# Shaping an antibody around an arginine of chorismate mutase

An arginine on a helix of Streptococcus chorismate mutase faces both chains of an antibody Fv, with a loop on one side of it and acidic residues on the other. No binding was measured here: every structure and outcome is a computed prediction.

Target: MELEKIRQEIDSIDKELVRLLERRMHCVEDVIRYKETHQNPVLDRAREDEVLANVAGLVQEKRYEETILATYRDLMKRSRGYQADQLDAD

Starting Fv: VH: QVQLVQSGAEVKKPGASVKVSCKGSGYNFKRSITHWVRQAPGQRLEWIGEIWNYQSFAKYNQKFKGRVTLTVDISASTAYMELSSLRSEDTAVYYCARQDLDGDYNSFDIWGQGTLVTVSS VL: DVVMTQSPLSLPVTPGEPASISCRSSQSILKHSPYNTVNWYLQKPGQSPQLLIYGISNRASGVPDRFSGSGSGTDFTLKISRVEAEDVGVYYCMQSSHDSFTFGQGTKVEIK

HC and LC mark the antibody's heavy and light chains, and residues without either label belong to the target. Numbering runs sequentially along each chain. Each variant is built on the working design, the best so far, and compared with it.

## CDR-H3 and CDR-L1 along the helices

The first variant combines HC D104E and LC S33M. The aspartate forms a salt bridge with K77 but lies near the like-charged D74, and the serine hydrogen-bonds to D49. This variant is predicted to bind about as strongly as the start, which stays the working design. The glutamate loses the bridge, while the methionine lies against D49, L52 and A53, so losses and gains may cancel.

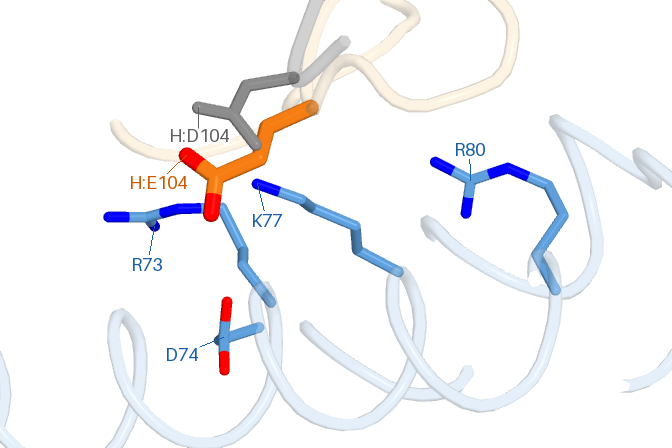
HC D104E, with the old side chain gray, the new one orange, and target residues including D74 and K77 blue. Here and below, any dashes link polar atoms that lie close in one sampled model; the description keeps to bonds found in a majority of the models.

Next come HC D102L, where the aspartate only grazes K77, and LC P34Y, where the proline rests on L52 and R73. Predicted affinity is higher, and both swaps are kept. The leucine lies along K77, the tyrosine retains the proline's partners, and their backbones bond to K77 and D49 respectively. Either swap could help by seating its loop more closely.

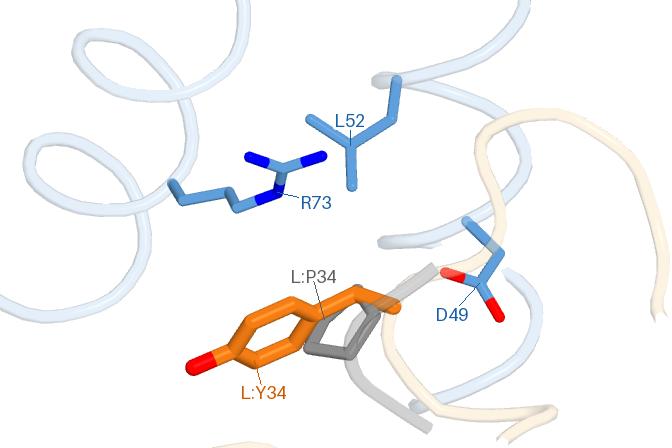
LC P34Y beside target D49, L52 and R73.

## Around R45

HC D104T replaces the aspartate paired with K77, and LC H98L replaces a CDR-L3 histidine that touches R45, A46 and D49, bonding to D49 and, through its backbone, to R45. If the binder takes on both, its engagement will likely be severely impaired. No reliable pose emerges to show why, and the pair is dropped.

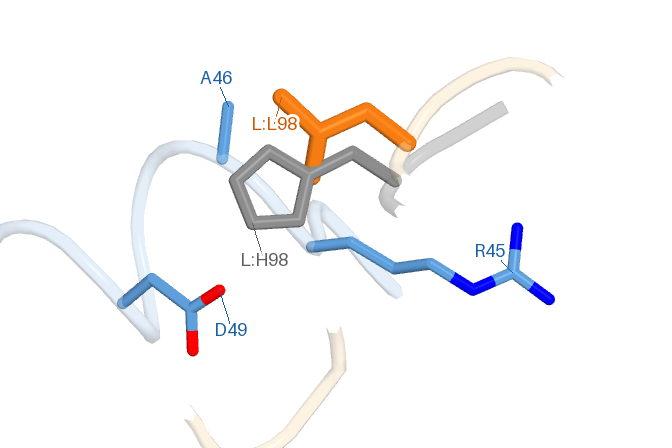
LC H98L with target R45, A46 and D49.

HC R31K changes a CDR-H1 arginine that reaches G81 and D85, while HC Q99G removes a CDR-H3 side chain bonded to R45. With these swaps, the modelled binder grips the target worse, so neither stays. Lysine keeps the D85 bridge but loses G81, and glycine makes no lasting contact. Either lost hydrogen bond could contribute.

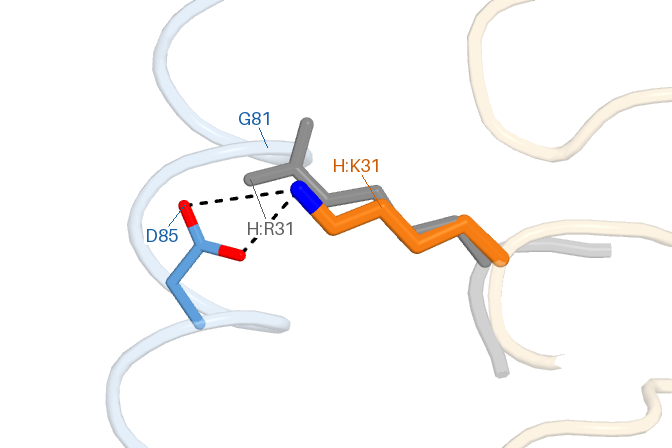
HC R31K near target G81 and D85.

LC Y35V is paired with LC H98L. The tyrosine spans L43, R45, E48 and D49 and hydrogen-bonds to E48 and R80, while the histidine holds R45 and D49. The pair weakens predicted binding and is set aside. Both replacements still touch R45, but their hydrocarbon side chains cannot bond to the acidic residues nearby, a likely cost.

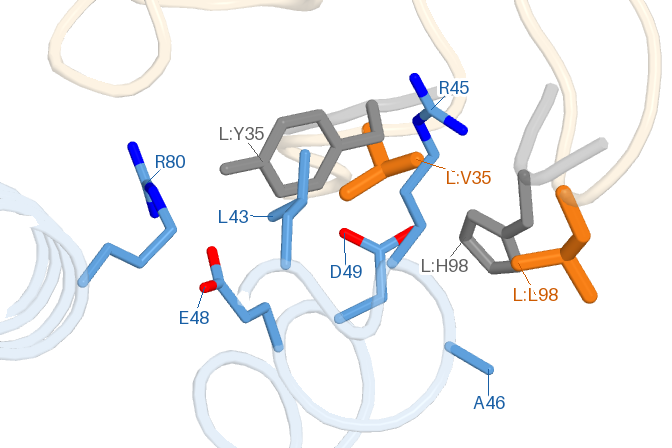
LC Y35V and LC H98L around target R45, E48 and D49.

In CDR-H2, HC E50Y replaces the glutamate bridged to R45, and HC W52L shrinks a ring resting on P41 and L43. This variant is expected to bind more weakly than the working design and is discarded. Tyrosine hydrogen-bonds to R45, which now pairs with LC D99, and leucine reaches only P41. That arrangement may not make up for the original charge pair and broad ring.

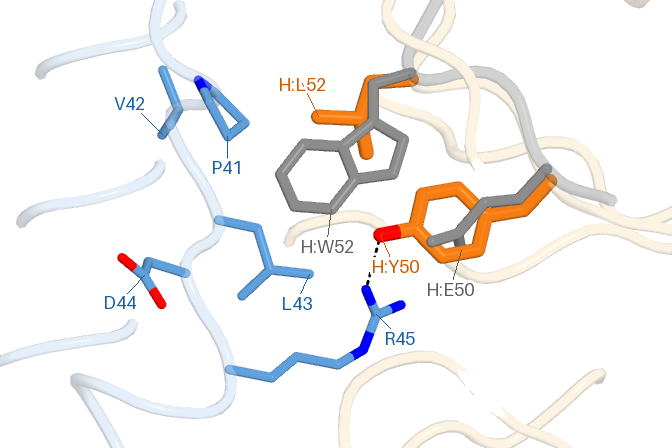
HC W52L and HC E50Y with target P41, L43 and R45.

## The flanks of the site

HC L101W enlarges a residue whose backbone bonds to R80, and LC H32K replaces a histidine lying on A56 and L69. Computed affinity is lower, and the working design stands. Tryptophan adds contact with V42 and A84, and lysine bridges to E65, so the contacts do not explain the decline.

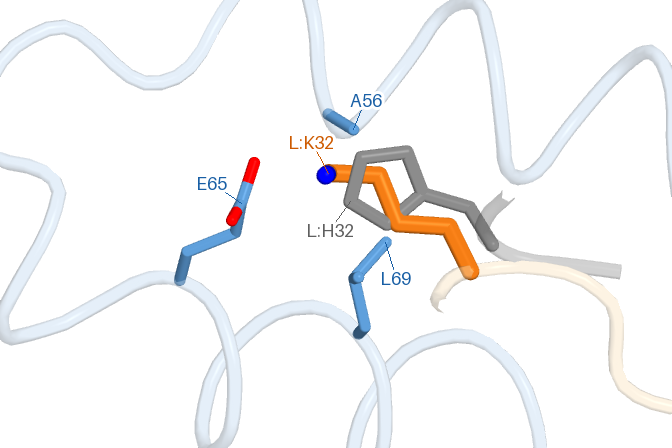
LC H32K beside target A56, E65 and L69.

HC Y54L replaces a CDR-H2 tyrosine that touches A84 and bonds to the V42 backbone, while HC L102A trims the leucine on K77. With both in place, engagement will likely be preserved, and the working design is unchanged. The new leucine meets L87, and the alanine only brushes the target, so a gain may offset a loss.

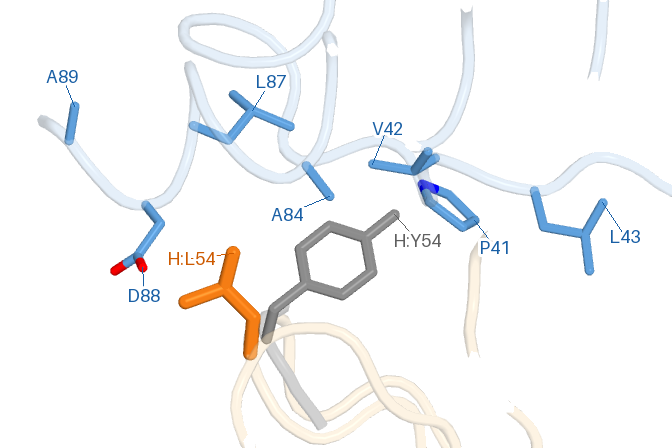
HC Y54L among target V42, A84, L87 and D88.

HC Y54L, at that same V42 and A84 contact, now accompanies LC Y34L, where the tyrosine rests on L52 and R73. This binder is predicted to grip better and becomes the working design. HC L54 meets L87 and D88, LC L34 keeps its predecessor's contacts, and HC G103 and HC D104 engage R80. Leucine plausibly suits the nonpolar L87, though neither swap is tested alone.

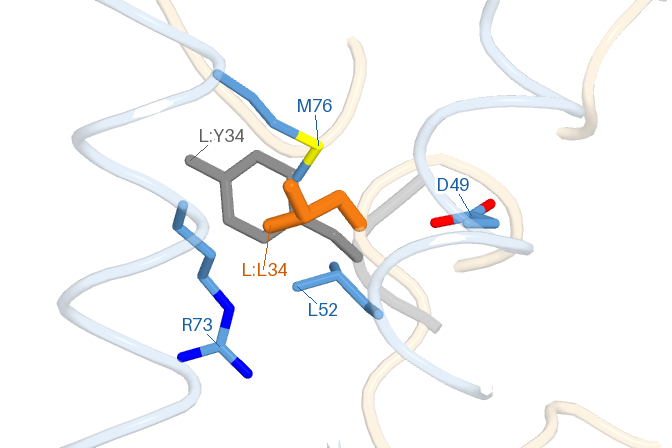
LC Y34L with target D49, L52 and R73.

## CDR-H2 and the stretch from N40 to R45

HC E50H removes the charge facing R45, and HC Q55L removes an amide that sits over P41 and bonds to the backbones of N40 and V42. Together they greatly weaken predicted binding and are rejected. The complex has no dependable pose, so blaming the lost polar groups remains an inference.

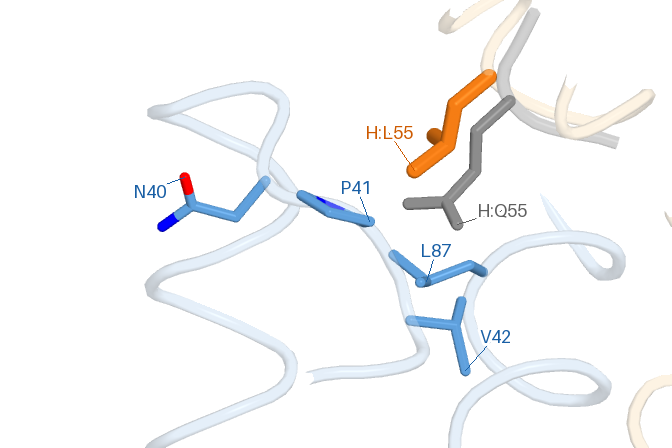
HC Q55L beside target N40, P41 and V42.

The next variant carries HC R31K, at the D85 salt bridge, and HC W52Y, at the ring touching P41. It is predicted to bind more strongly, and both swaps go forward. Lysine keeps the bridge and adds A84, while tyrosine covers P41 and L43 and bonds to the L43 backbone. A ring bearing a hydroxyl may suit this loop's mix of nonpolar side chains and exposed backbone, although the lysine could share the credit.

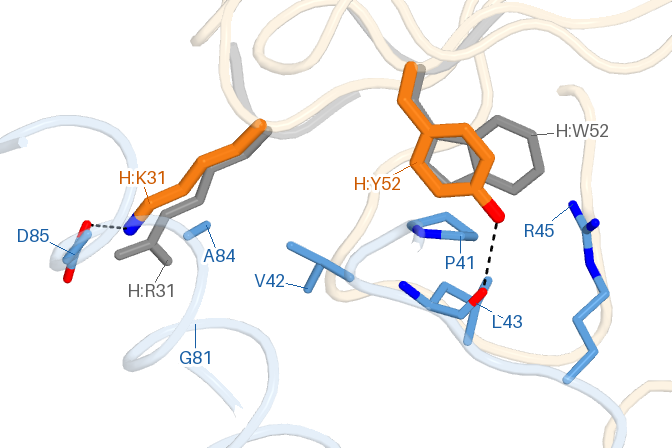
HC W52Y and HC R31K with target P41, L43, A84 and D85.

HC E50R reverses the charge paired with R45, and LC S97K replaces a serine that scarcely reaches it. Predicted affinity is far lower, and neither is kept. The new arginine sits close to R45, while the lysine finds no stable partner. Repulsion between positive charges is the likely cause.

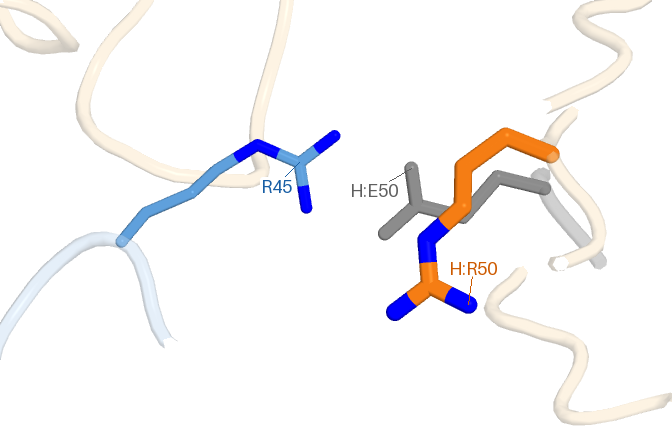
HC E50R with target R45.

## CDR-L1 at E48 and D49

LC Y35D and LC H98N replace the two rings that flank R45 and bond to E48 and D49. If the binder adopts them, engagement will likely suffer greatly, so they are left behind. The aspartate lies near the like-charged D49, and the asparagine makes no steady contact. Repulsion probably compounds the loss of ring surface.

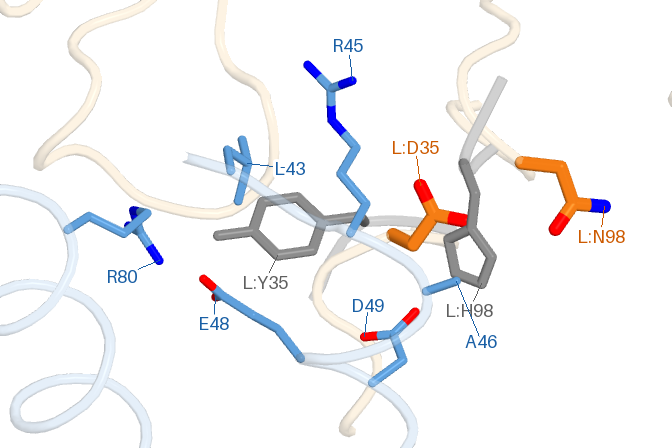
LC Y35D and LC H98N around target R45, E48 and D49.

HC L102E changes a leucine now resting on R80, and LC L34Y restores tyrosine against L52 and R73. The modelled grip is about the same, so both leucines stay. Glutamate touches G81, and tyrosine repeats the leucine's contacts, suggesting some latitude at both positions.

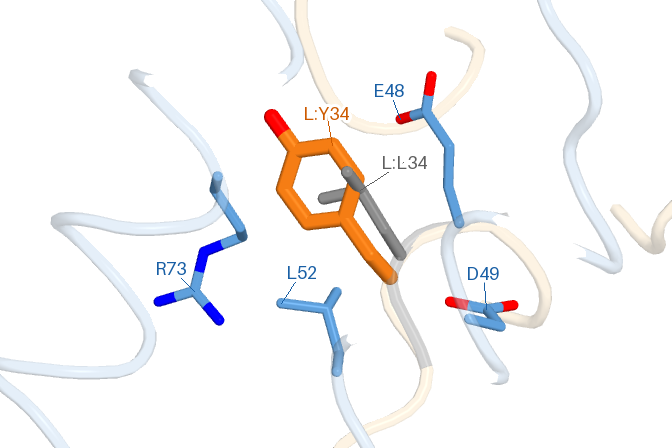
LC L34Y near target D49, L52 and R73.

HC F57I replaces a CDR-H2 ring on Q39 and P41, and LC Y35H replaces the tyrosine bonded to E48 and R80. The pair improves predicted binding and joins the working design. Isoleucine adds contact with N40, and HC K59 moves from near R45 onto P41. Histidine keeps the E48 bond but gives up R80. A closer loop fit or eased repulsion may explain the gain.

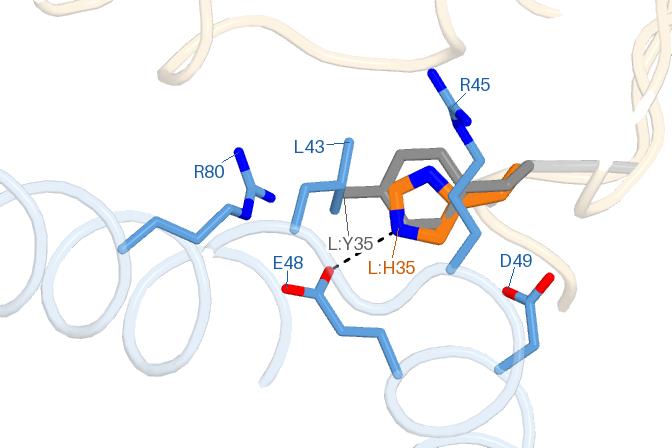
LC Y35H with target R45, E48, D49 and R80.

LC H32Y alters the histidine on A56 and L69, while LC H35Y returns tyrosine to the E48 contact. This variant is expected to bind about as strongly as the working design, which keeps its histidines. The tyrosines add bonds to E65 and R80, but HC D104 trades K77 for R80. The new bonds may merely repay the cost of displacing water.

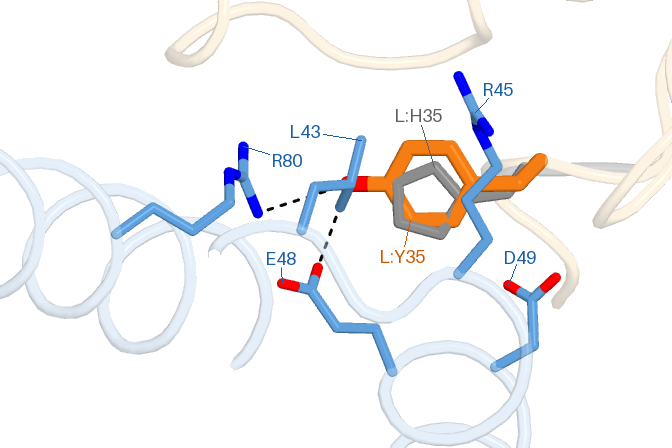
LC H35Y with target R45, E48, D49 and R80.

## CDR-H3 between V42 and R80

HC L101E puts a charge where leucine touches V42 and bonds through its backbone to R80, and LC L30V shortens a residue that skims D49. Computed affinity is lower, and both are dropped. Glutamate retains the leucine's contacts and valine makes no steady one, while HC Y52 loses L43 and HC D104 loses K77. A charge beside the nonpolar V42 may unsettle its neighbours.

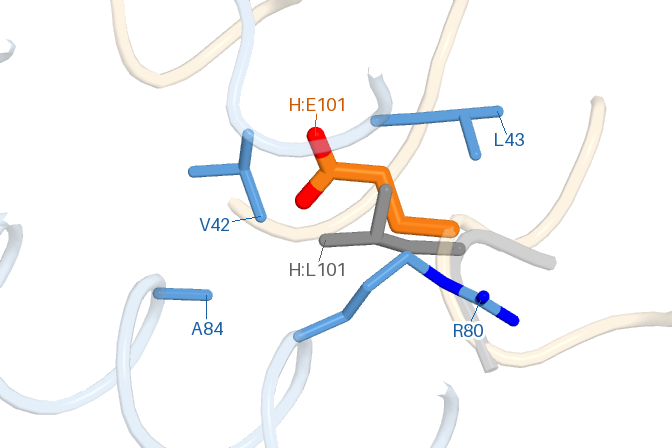
HC L101E among target V42, L43, R80 and A84.

## The interface as a whole

The best design carries HC R31K, HC W52Y, HC Y54L, HC F57I, HC D102L, LC P34L and LC Y35H. It is predicted to bind far better than the start, with a confidently modelled interface.

Final Fv: VH: QVQLVQSGAEVKKPGASVKVSCKGSGYNFKKSITHWVRQAPGQRLEWIGEIYNLQSIAKYNQKFKGRVTLTVDISASTAYMELSSLRSEDTAVYYCARQDLLGDYNSFDIWGQGTLVTVSS VL: DVVMTQSPLSLPVTPGEPASISCRSSQSILKHSLHNTVNWYLQKPGQSPQLLIYGISNRASGVPDRFSGSGSGTDFTLKISRVEAEDVGVYYCMQSSHDSFTFGQGTKVEIK

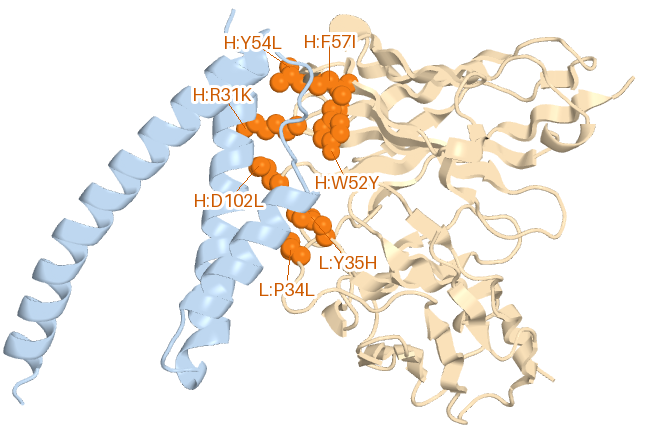
The final complex, with the target pale blue, the binder pale orange, and side chains that differ from the start as orange spheres.

Because the swaps come in pairs, preferences at single positions are inferred. The predictions favor surrounding R45 with an acid at HC 50 and hydrogen-bonding amides at HC 99 and HC 106. Beside it, E48 and D49 suit rings that can donate hydrogen bonds: histidine or tyrosine at LC 35 and histidine at LC 98.

Along the Q39 to L43 loop, the favored set is tyrosine at HC 52 and glutamine at HC 55 for the exposed backbone, with isoleucine at HC 57 and leucine at HC 101 for nonpolar contact. At the edge, leucine at HC 54 meets L87, and positive charges at HC 30 and HC 31 pair with D88 and D85.

The predictions argue against positive charge facing R45, an acid beside D49, aliphatic replacements for the LC 35 and LC 98 rings, and bulk or negative charge at HC 101. Added contacts alone do not ensure better predicted binding.